# Refining a Minibinder Against a YafQ Family Toxin, Mutation by Mutation

The target was a type II toxin-antitoxin system toxin of the YafQ family, from the Patescibacteria group. Toxins of this family are typically ribonucleases held in check by a partner antitoxin. The binder was a 67-residue minibinder.

The site combined the target's first strand, including Thr3, Val4 and Trp6, with helical residues such as Tyr14, Trp25, Leu29 and Tyr33. Basic residues, among them Lys11, Lys22, Arg23 and Arg30, lay among these greasy and aromatic ones. A binder therefore met both oily surface and positive charge.

All structures and outcomes here were computed; no laboratory affinity measurement supports them.

Target sequence: MKTVKWRKSFKKDYNKLDNNKKRAWAAALRLLYYDPKNKKLRRHKLKGKYKGLESIDITPDLRALFFENNNKFVFYYLKNHNQLYS

Starting binder sequence: MNKEAEKELKKTLEETASDLVQLEVAAEINPELRNVLKKLGVTKEIFKRVVSESKSVEEFEKKILSQ

Predicted starting complex, target first:
């Protein structure tokens, strides 16, 4: 059973979200934990600046960026589309 | 009450839950938080009741430690 950790950068991004987006993040995290291959997550590996991280969808515009190994998920950022490609 | 577990609860909550939304998901999926709640005798039923009665993680903590 994997531990979930969040970096200070993730906490900073999270604390800026409104309540609807916070609930969407919680739903996405549950989905990742219980059904990690669910297509709604649009889970994929990132390149370039974020190489080594994966992305999952939180809302149509909001993504969570994380690292996973056998023991844990580590969340680094919450980014919207503009932030990911600026 | 287990003083060590009380200190562990405070530290774990500070690390994993800045609000009640994070608290609920952390209690479901984070083994560190689940373990400390178990040490304090907090069942799923107690957790759900106390969260529903709380307006913040701080209030949740206070209510758990007063049980």
């Amino acid at each position: 059973m994997k531990t979930v950790k969040w970096r200070k950068s993730f906490k900073k991004d999270y604390n800026k979200l409104d309540n609807n987006k916070k609930r969407a993040w919680a739903a996405a995290l549950r989905l990742l934990y219980y059904d990690p291959k669910n297509k709604k997550l649009r889970r994929h590996k990132l390149k370039g600046k974020y190489k080594g991280l994966e992305s999952i969808d939180i809302t149509p515009d909001l993504r969570a960026l994380f690292f996973e190994n056998n023991n844990k998920f580590v969340f680094y950022y919450l980014k919207n589309h503009n932030q990911l490609y600026s | 009450m287990n003083k060590e577990a009380e200190k562990e609860l405070k530290k774990t909550l500070e690390e994993t839950a800045s609000d009640l939304v994070q608290l609920e998901v952390a209690a479901e999926i984070n083994p560190e938080l689940r373990n400390v709640l178990k040490k304090l005798g907090v069942t799923k039923e107690i957790f759900k009741r106390v969260v529903s009665e709380s307006k913040s993680v701080e209030e949740f903590e206070k209510k758990i430690l007063s049980q």

Each mutant was compared with the reference, meaning the best design so far. The starting binder was the first reference.

## Leucine in place of Thr16

Introduced into this binder, leucine in place of Thr16 was predicted to be a large improvement for binding. Residue 16 sits in the binder's first helix, where threonine made only slight contact with the target's Trp6. Leucine lay against that tryptophan, and its backbone hydrogen-bonded to the same residue. A likely reason is that a larger, oily side chain suits an aromatic neighbor better than a small polar one. This mutant became the reference.

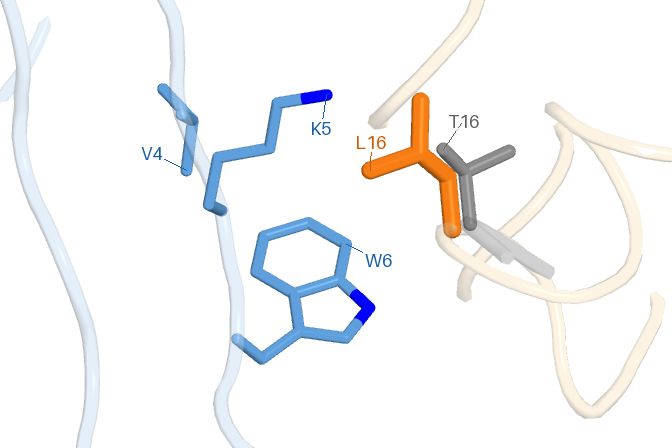
Leucine (orange) in place of the binder's Thr16 (gray), with the target's Val4, Lys5 and Trp6 in blue. Each close-up shows one of several predicted models, with close polar atoms joined by dashes; the text goes by what most predictions agree on, which may be fewer bonds.

## Lysine in place of Leu16, asparagine in place of Glu24, glycine in place of Asn30

This triple mutant was flagged as probably much looser than the reference. Leu16 had been covering the target's Trp6, Glu24 had lightly touched the target's Arg30, and the side chain of Asn30 had hydrogen-bonded to the backbone of the target's Val4. The new residues could not be placed reliably, so their contacts are unknown. Lysine gave up an oily contact, and glycine has no side chain to replace asparagine's hydrogen bond. Either loss could have contributed, but the mutations were not separated. The reference stayed as it was.

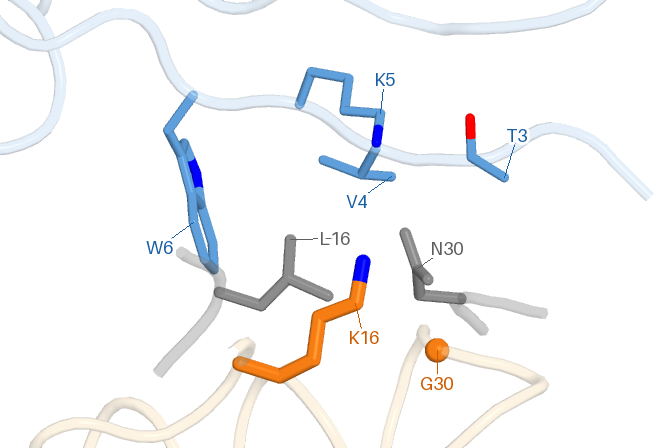
Lysine in place of the binder's Leu16 and glycine in place of Asn30, near the target's Thr3, Val4, Lys5 and Trp6.

## Leucine in place of Ser18

The mutant with leucine in place of Ser18 was predicted to bind much less strongly. Ser18 lies in the loop after the first helix and only grazed the target's Tyr14 and Asn15. Leucine made more contact, reaching Trp6, Lys11 and Tyr14. Nearby, however, the backbone hydrogen bonds from the binder's Glu14 and Glu15 to Lys11, and from Leu16 to Trp6, disappeared. The bulkier side chain may have cost more in this loop than its new contacts returned. The reference was kept.

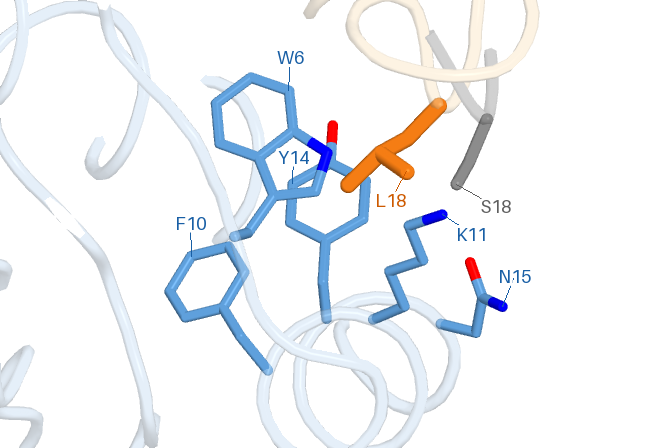
Leucine in place of the binder's Ser18, with the target's Trp6, Phe10, Lys11, Tyr14 and Asn15.

## Tyrosine in place of Val21

Computed for tyrosine in place of Val21: weaker binding to the target. Val21, in the second helix, rested against the target's Lys22 and Arg23. Tyrosine kept both neighbors, added Asn19 and formed a hydrogen bond to Arg23. On paper that is a richer set of contacts, so the contacts do not explain the predicted loss. The reference did not change.

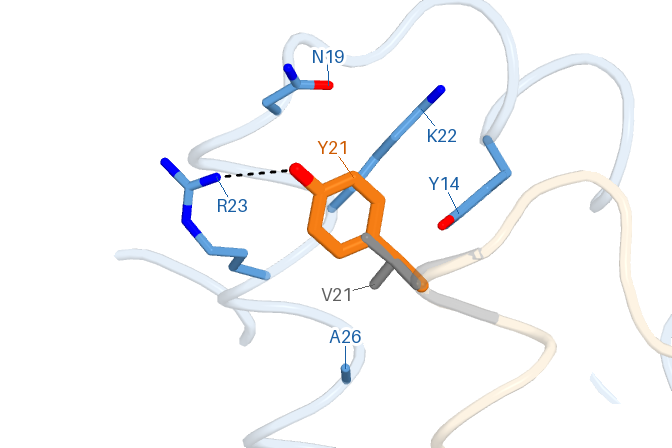
Tyrosine in place of the binder's Val21, with the target's Tyr14, Asn19, Lys22, Arg23 and Ala26.

## Asparagine in place of Asp19

In this binder, asparagine in place of Asp19 was predicted to be a large setback for binding. Asp19, a loop residue, had touched and hydrogen-bonded to the target's Tyr14 while forming a salt bridge with Lys22. Asparagine is nearly the same size but carries no charge, so it could not maintain that salt bridge. This probably mattered, although the mutant's own interface was too uncertain to read. The reference still held.

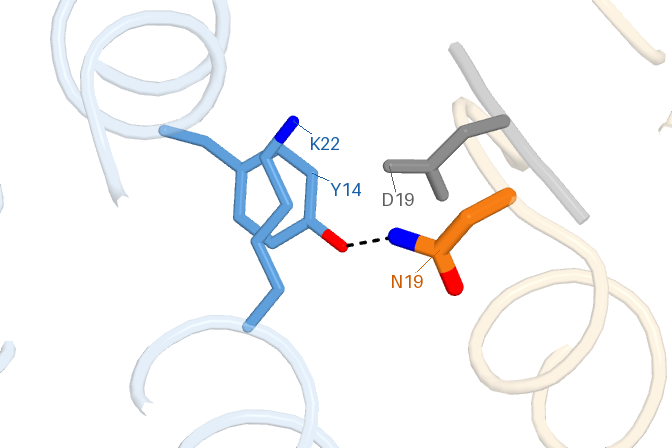
Asparagine in place of the binder's Asp19, with the target's Tyr14 and Lys22.

## Alanine in place of Glu15

The mutant with alanine in place of Glu15 was flagged as probably far looser than the reference. In the first helix, Glu15 had paired its negative charge with the target's Lys5, while its backbone hydrogen-bonded to Trp6 and Lys11. Alanine is short and uncharged, so the loss of the salt bridge is a plausible cause. No trustworthy arrangement of the mutant was available to confirm it. Glu15 remained in the reference.

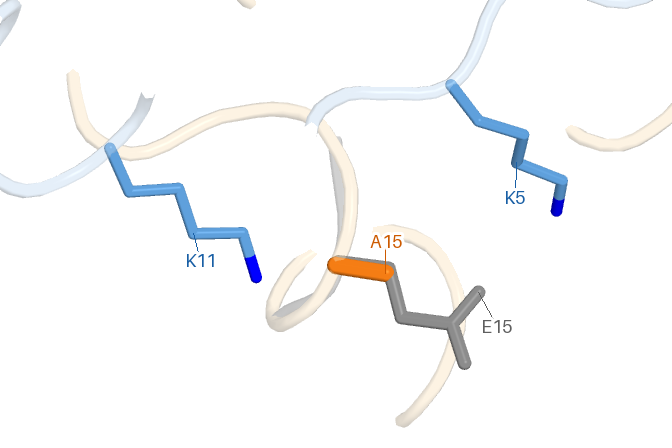
Alanine in place of the binder's Glu15, laid onto the earlier design's pose, with the target's Lys5 and Lys11.

## Aspartate in place of Glu15, phenylalanine in place of Glu28, tyrosine in place of Pro31

This triple mutant was predicted to bind much less strongly. Glu15 had its salt bridge with the target's Lys5. Glu28, in the second helix, formed another with Arg30 and hydrogen-bonded to Tyr34. Pro31, at the start of the third helix, lightly touched Met1, Lys2 and Thr3. Phenylalanine removed a negative charge facing an arginine, which may have hurt. The new contacts could not be resolved, and the three mutations cannot be judged separately. None was carried forward.

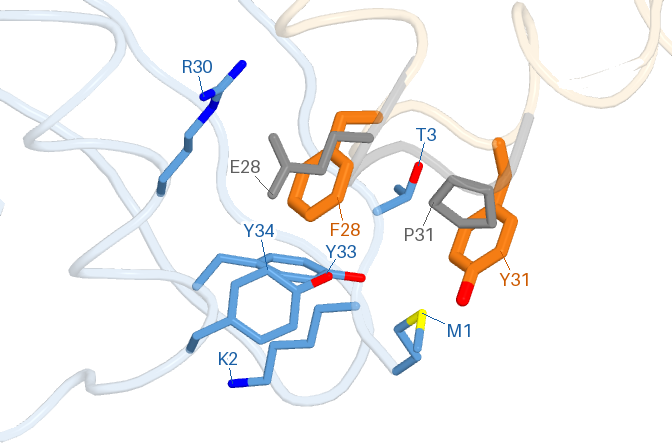
Phenylalanine in place of the binder's Glu28 and tyrosine in place of Pro31, near the target's Met1, Lys2, Thr3, Arg30, Tyr33 and Tyr34.

## Methionine in place of Val25

Computed for methionine in place of Val25: much weaker binding to the target. Val25 sits in the second helix and nestled against the target's Ala26, Leu29 and Arg30. Methionine is also oily, so loss of greasy character is an unlikely cause. Its greater length may have been harder to accommodate, but the model offered no dependable view of it. Valine stayed in the reference.

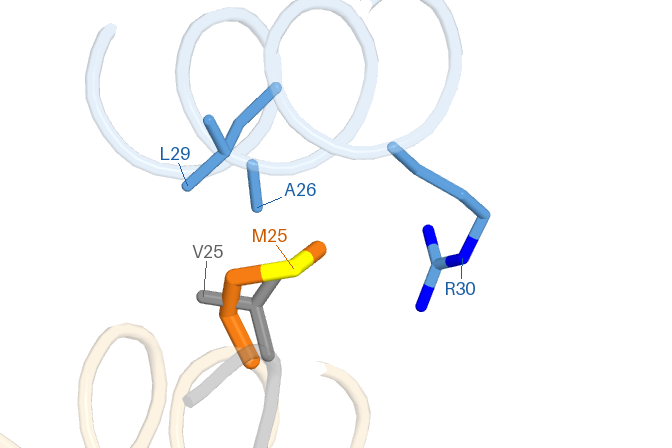
Methionine in place of the binder's Val25, with the target's Ala26, Leu29 and Arg30.

## Glutamate in place of Val21

Glutamate in place of Val21 was predicted to be a large setback for binding. A negative charge might seem attractive beside the target's Lys22 and Arg23, yet the modelled glutamate touched Arg23 and Ala26, lost Lys22 and formed no salt bridge. Elsewhere, the binder's Gln22 gained contact with Trp6, while its Arg34 lost contact with Met1. These modest shifts do not account for so large a drop. The reference was unchanged.

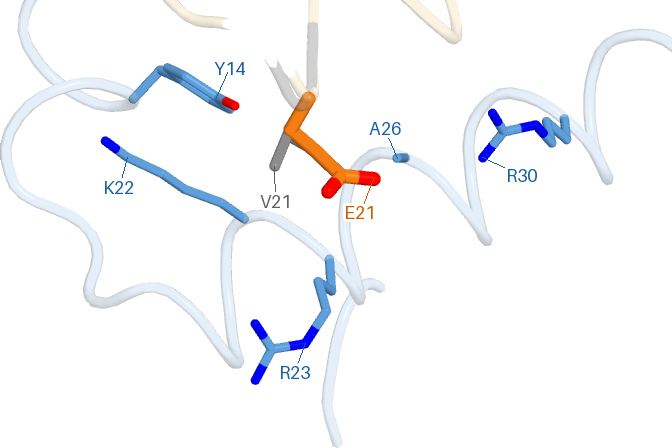
Glutamate in place of the binder's Val21, with the target's Tyr14, Lys22, Arg23, Ala26 and Arg30.

## Glutamine in place of Ile29

The mutant with glutamine in place of Ile29 was flagged as probably far looser than the reference. Near the end of the second helix, Ile29 had filled a largely oily area formed by the target's Val4, Leu29, Tyr33 and Tyr34. Glutamine is polar, which likely made it a poor substitute there. Its actual contacts could not be established. Isoleucine was retained.

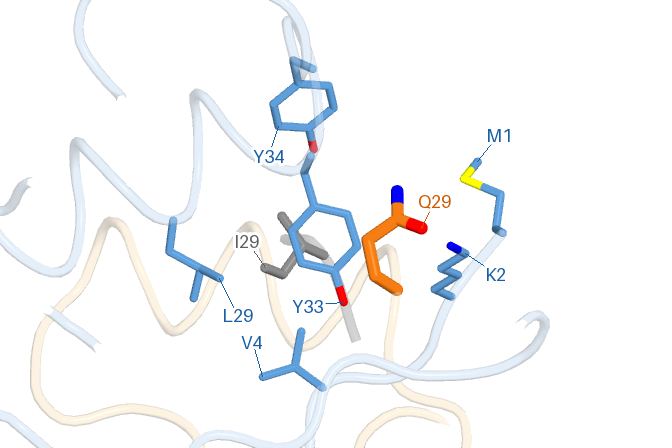
Glutamine in place of the binder's Ile29, with the target's Met1, Lys2, Val4, Leu29, Tyr33 and Tyr34.

## Valine in place of Ser18

The mutant with valine in place of Ser18 was predicted to bind less strongly. Serine had skimmed the target's Tyr14 and Asn15; valine settled more fully against Lys11 and Tyr14. The binder's Arg34 also lost its contact with Met1. As with leucine here, added oily contact came with a worse prediction, which suggests that this loop position prefers a small, polar residue. Serine stayed.

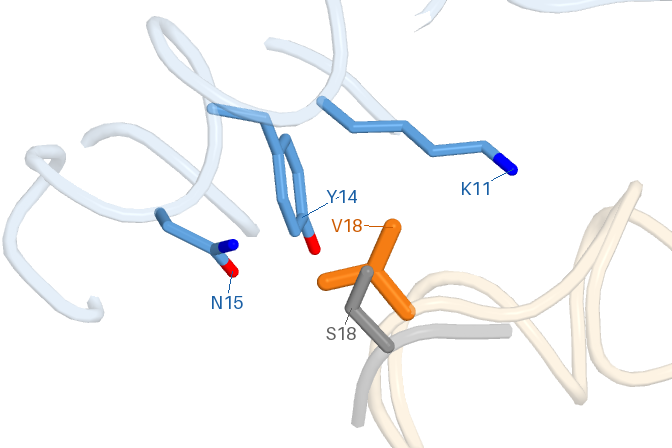
Valine in place of the binder's Ser18, with the target's Lys11, Tyr14 and Asn15.

## Glutamate in place of Gln22

Computed for glutamate in place of Gln22: weaker binding to the target. Gln22, in the second helix, had lain against the target's Tyr14. Glutamate touched Trp6, Tyr14 and Trp25 and hydrogen-bonded to Trp6. In exchange, the backbone hydrogen bonds from the binder's Glu15 and Leu16 to Trp6 were lost, as was Arg34's contact with Met1. Those losses may have outweighed the local gain. The reference remained in place.

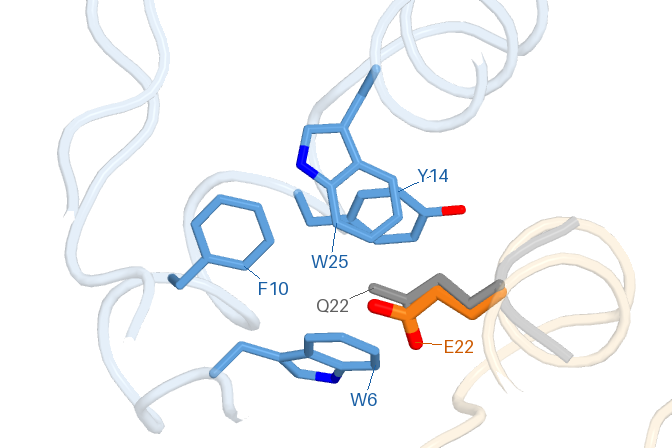
Glutamate in place of the binder's Gln22, with the target's Trp6, Phe10, Tyr14 and Trp25.

## Methionine in place of Glu15

Methionine in place of Glu15 was predicted to be a large setback for binding. Unlike alanine, methionine has a long side chain, but it too lacks the charge needed to pair with the target's Lys5. That shared deficiency is the simplest explanation for both results, though this mutant's interface was also poorly defined. Glutamate was kept.

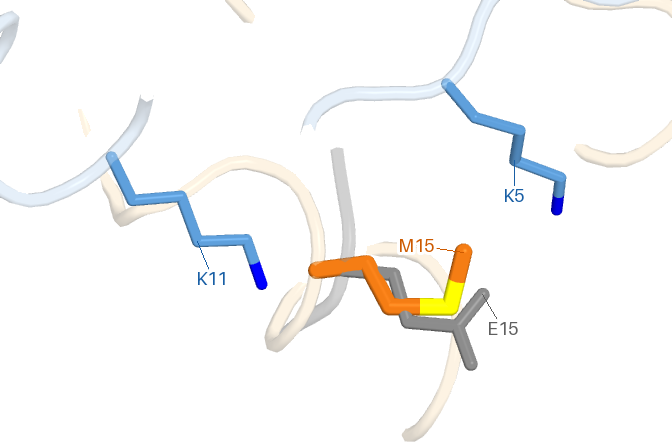
Methionine in place of the binder's Glu15, laid onto the earlier design's pose, with the target's Lys5 and Lys11.

## Valine in place of Thr12, aspartate in place of Glu28, valine in place of Ile29

This triple mutant was flagged as probably tighter than the reference. Residue 12, in the first helix, had no steady contact with the target before or after. Aspartate at 28 kept the salt bridge with Arg30 but lost the other side-chain contacts. Valine at 29 stayed against Val4, Leu29 and Tyr33, lost Tyr34, and gained a backbone-to-backbone hydrogen bond with Val4. The binder's Gln22 also reached Trp6, while Glu32's salt bridge with Lys5 and Arg34's contact with Met1 vanished. Retained charge at 28 and oily character at 29 fit the result, but no single mutation can take the credit. All three entered the new reference.

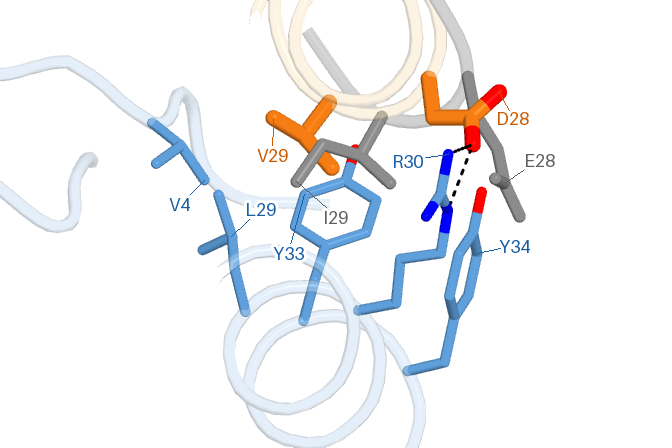
Valine in place of the binder's Ile29 and aspartate in place of Glu28, with the target's Val4, Leu29, Arg30, Tyr33 and Tyr34.

## Leucine in place of Glu15, tyrosine in place of Ser18, glutamine in place of Val25

This triple mutant was predicted to bind much less strongly. In the updated reference, Glu15 only brushed the target's Trp6 and Lys11, Ser18 touched Tyr14 and hydrogen-bonded to Asn15, and Val25 lay against Trp25, Ala26, Leu29 and Arg30. Glutamine put a polar group into that last, mostly oily setting, a plausible part of the problem. The replacements had no settled placement, and their effects cannot be divided. The reference did not change.

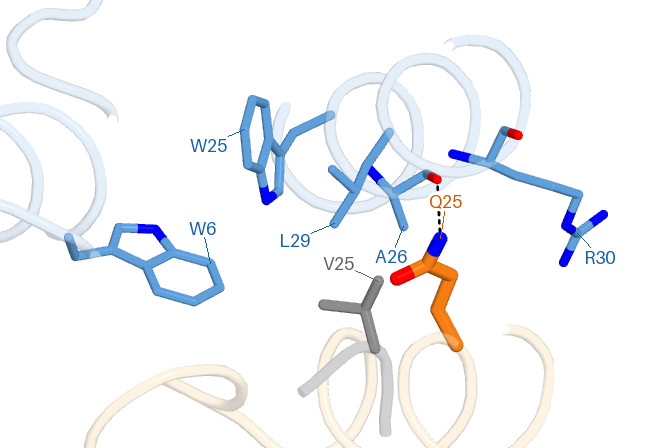
Glutamine in place of the binder's Val25, with the target's Trp6, Trp25, Ala26, Leu29 and Arg30.

## Leucine in place of Ala26

Computed for leucine in place of Ala26: tighter binding to the target. Ala26, in the second helix, already touched the target's Trp6, and leucine kept that partner with a larger oily side chain, which may explain the gain. The binder's Val29 also regained Tyr34, and Pro31 settled against Met1 and Lys2. Against this, Glu14's backbone hydrogen bond to Lys11, Ser18's contact with Tyr14 and Gln22's contact with Trp6 were lost. The mutation was carried forward.

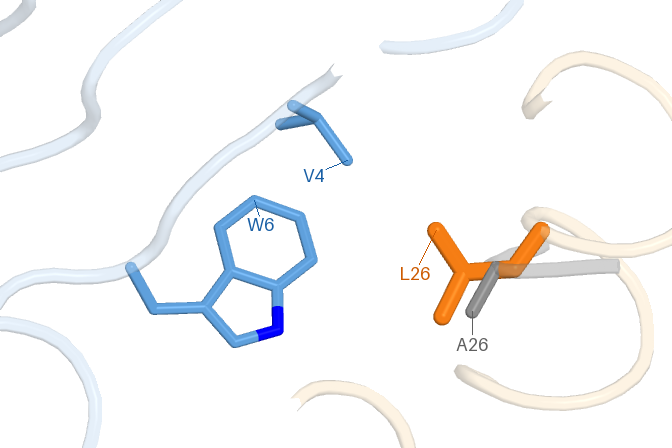
Leucine in place of the binder's Ala26, with the target's Val4 and Trp6.

## The design that emerged

This last mutant was the best design overall, predicted to bind far better than the starting binder. It carried leucine at 16 and 26, valine at 12 and 29, and aspartate at 28.

Final binder sequence: MNKEAEKELKKVLEELASDLVQLEVLADVNPELRNVLKKLGVTKEIFKRVVSESKSVEEFEKKILSQ

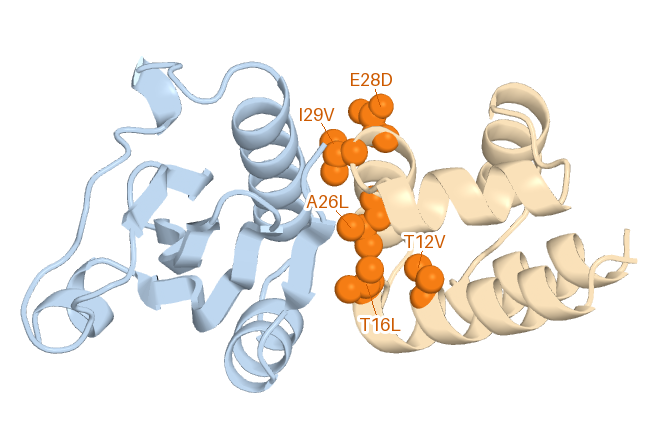
The whole final complex, target in pale blue and binder in pale orange, with side chains that differ from the starting binder shown as orange spheres.

## What this target wants from a binder

The predictions favor oily side chains facing the target's Trp6: leucine at binder positions 16 and 26 each improved the outcome when introduced alone. They also favor valine at 25, against Trp25, Ala26 and Leu29. Methionine failed there alone, and glutamine failed within a group. Position 29, near Val4, Leu29 and Tyr33, appears to need an oily residue. Glutamine was strongly disfavored, while valine was accepted as part of a favorable trio.

Negative charge matters where the target is basic. Asp19, facing Lys22 and Tyr14, should be kept. An acid at 28 can pair with Arg30; aspartate served in a favorable group, while phenylalanine appeared only in an unfavorable one. Glutamate at 15 is also worth keeping, since every replacement tried scored poorly, two of them alone. Its salt bridge with Lys5 was not present in every reference, however, so that explanation is incomplete.

Charge is not a universal remedy. Glutamate was disfavored at 21 and 22, where valine and glutamine did better. Nor is more contact always better: tyrosine at 21, and leucine or valine at 18, touched more of the target yet were predicted to bind less well. The predictions favor a small serine in that loop, a compact valine at 21, and caution about any mutation that disturbs the backbone hydrogen bonds to Trp6 and Lys11.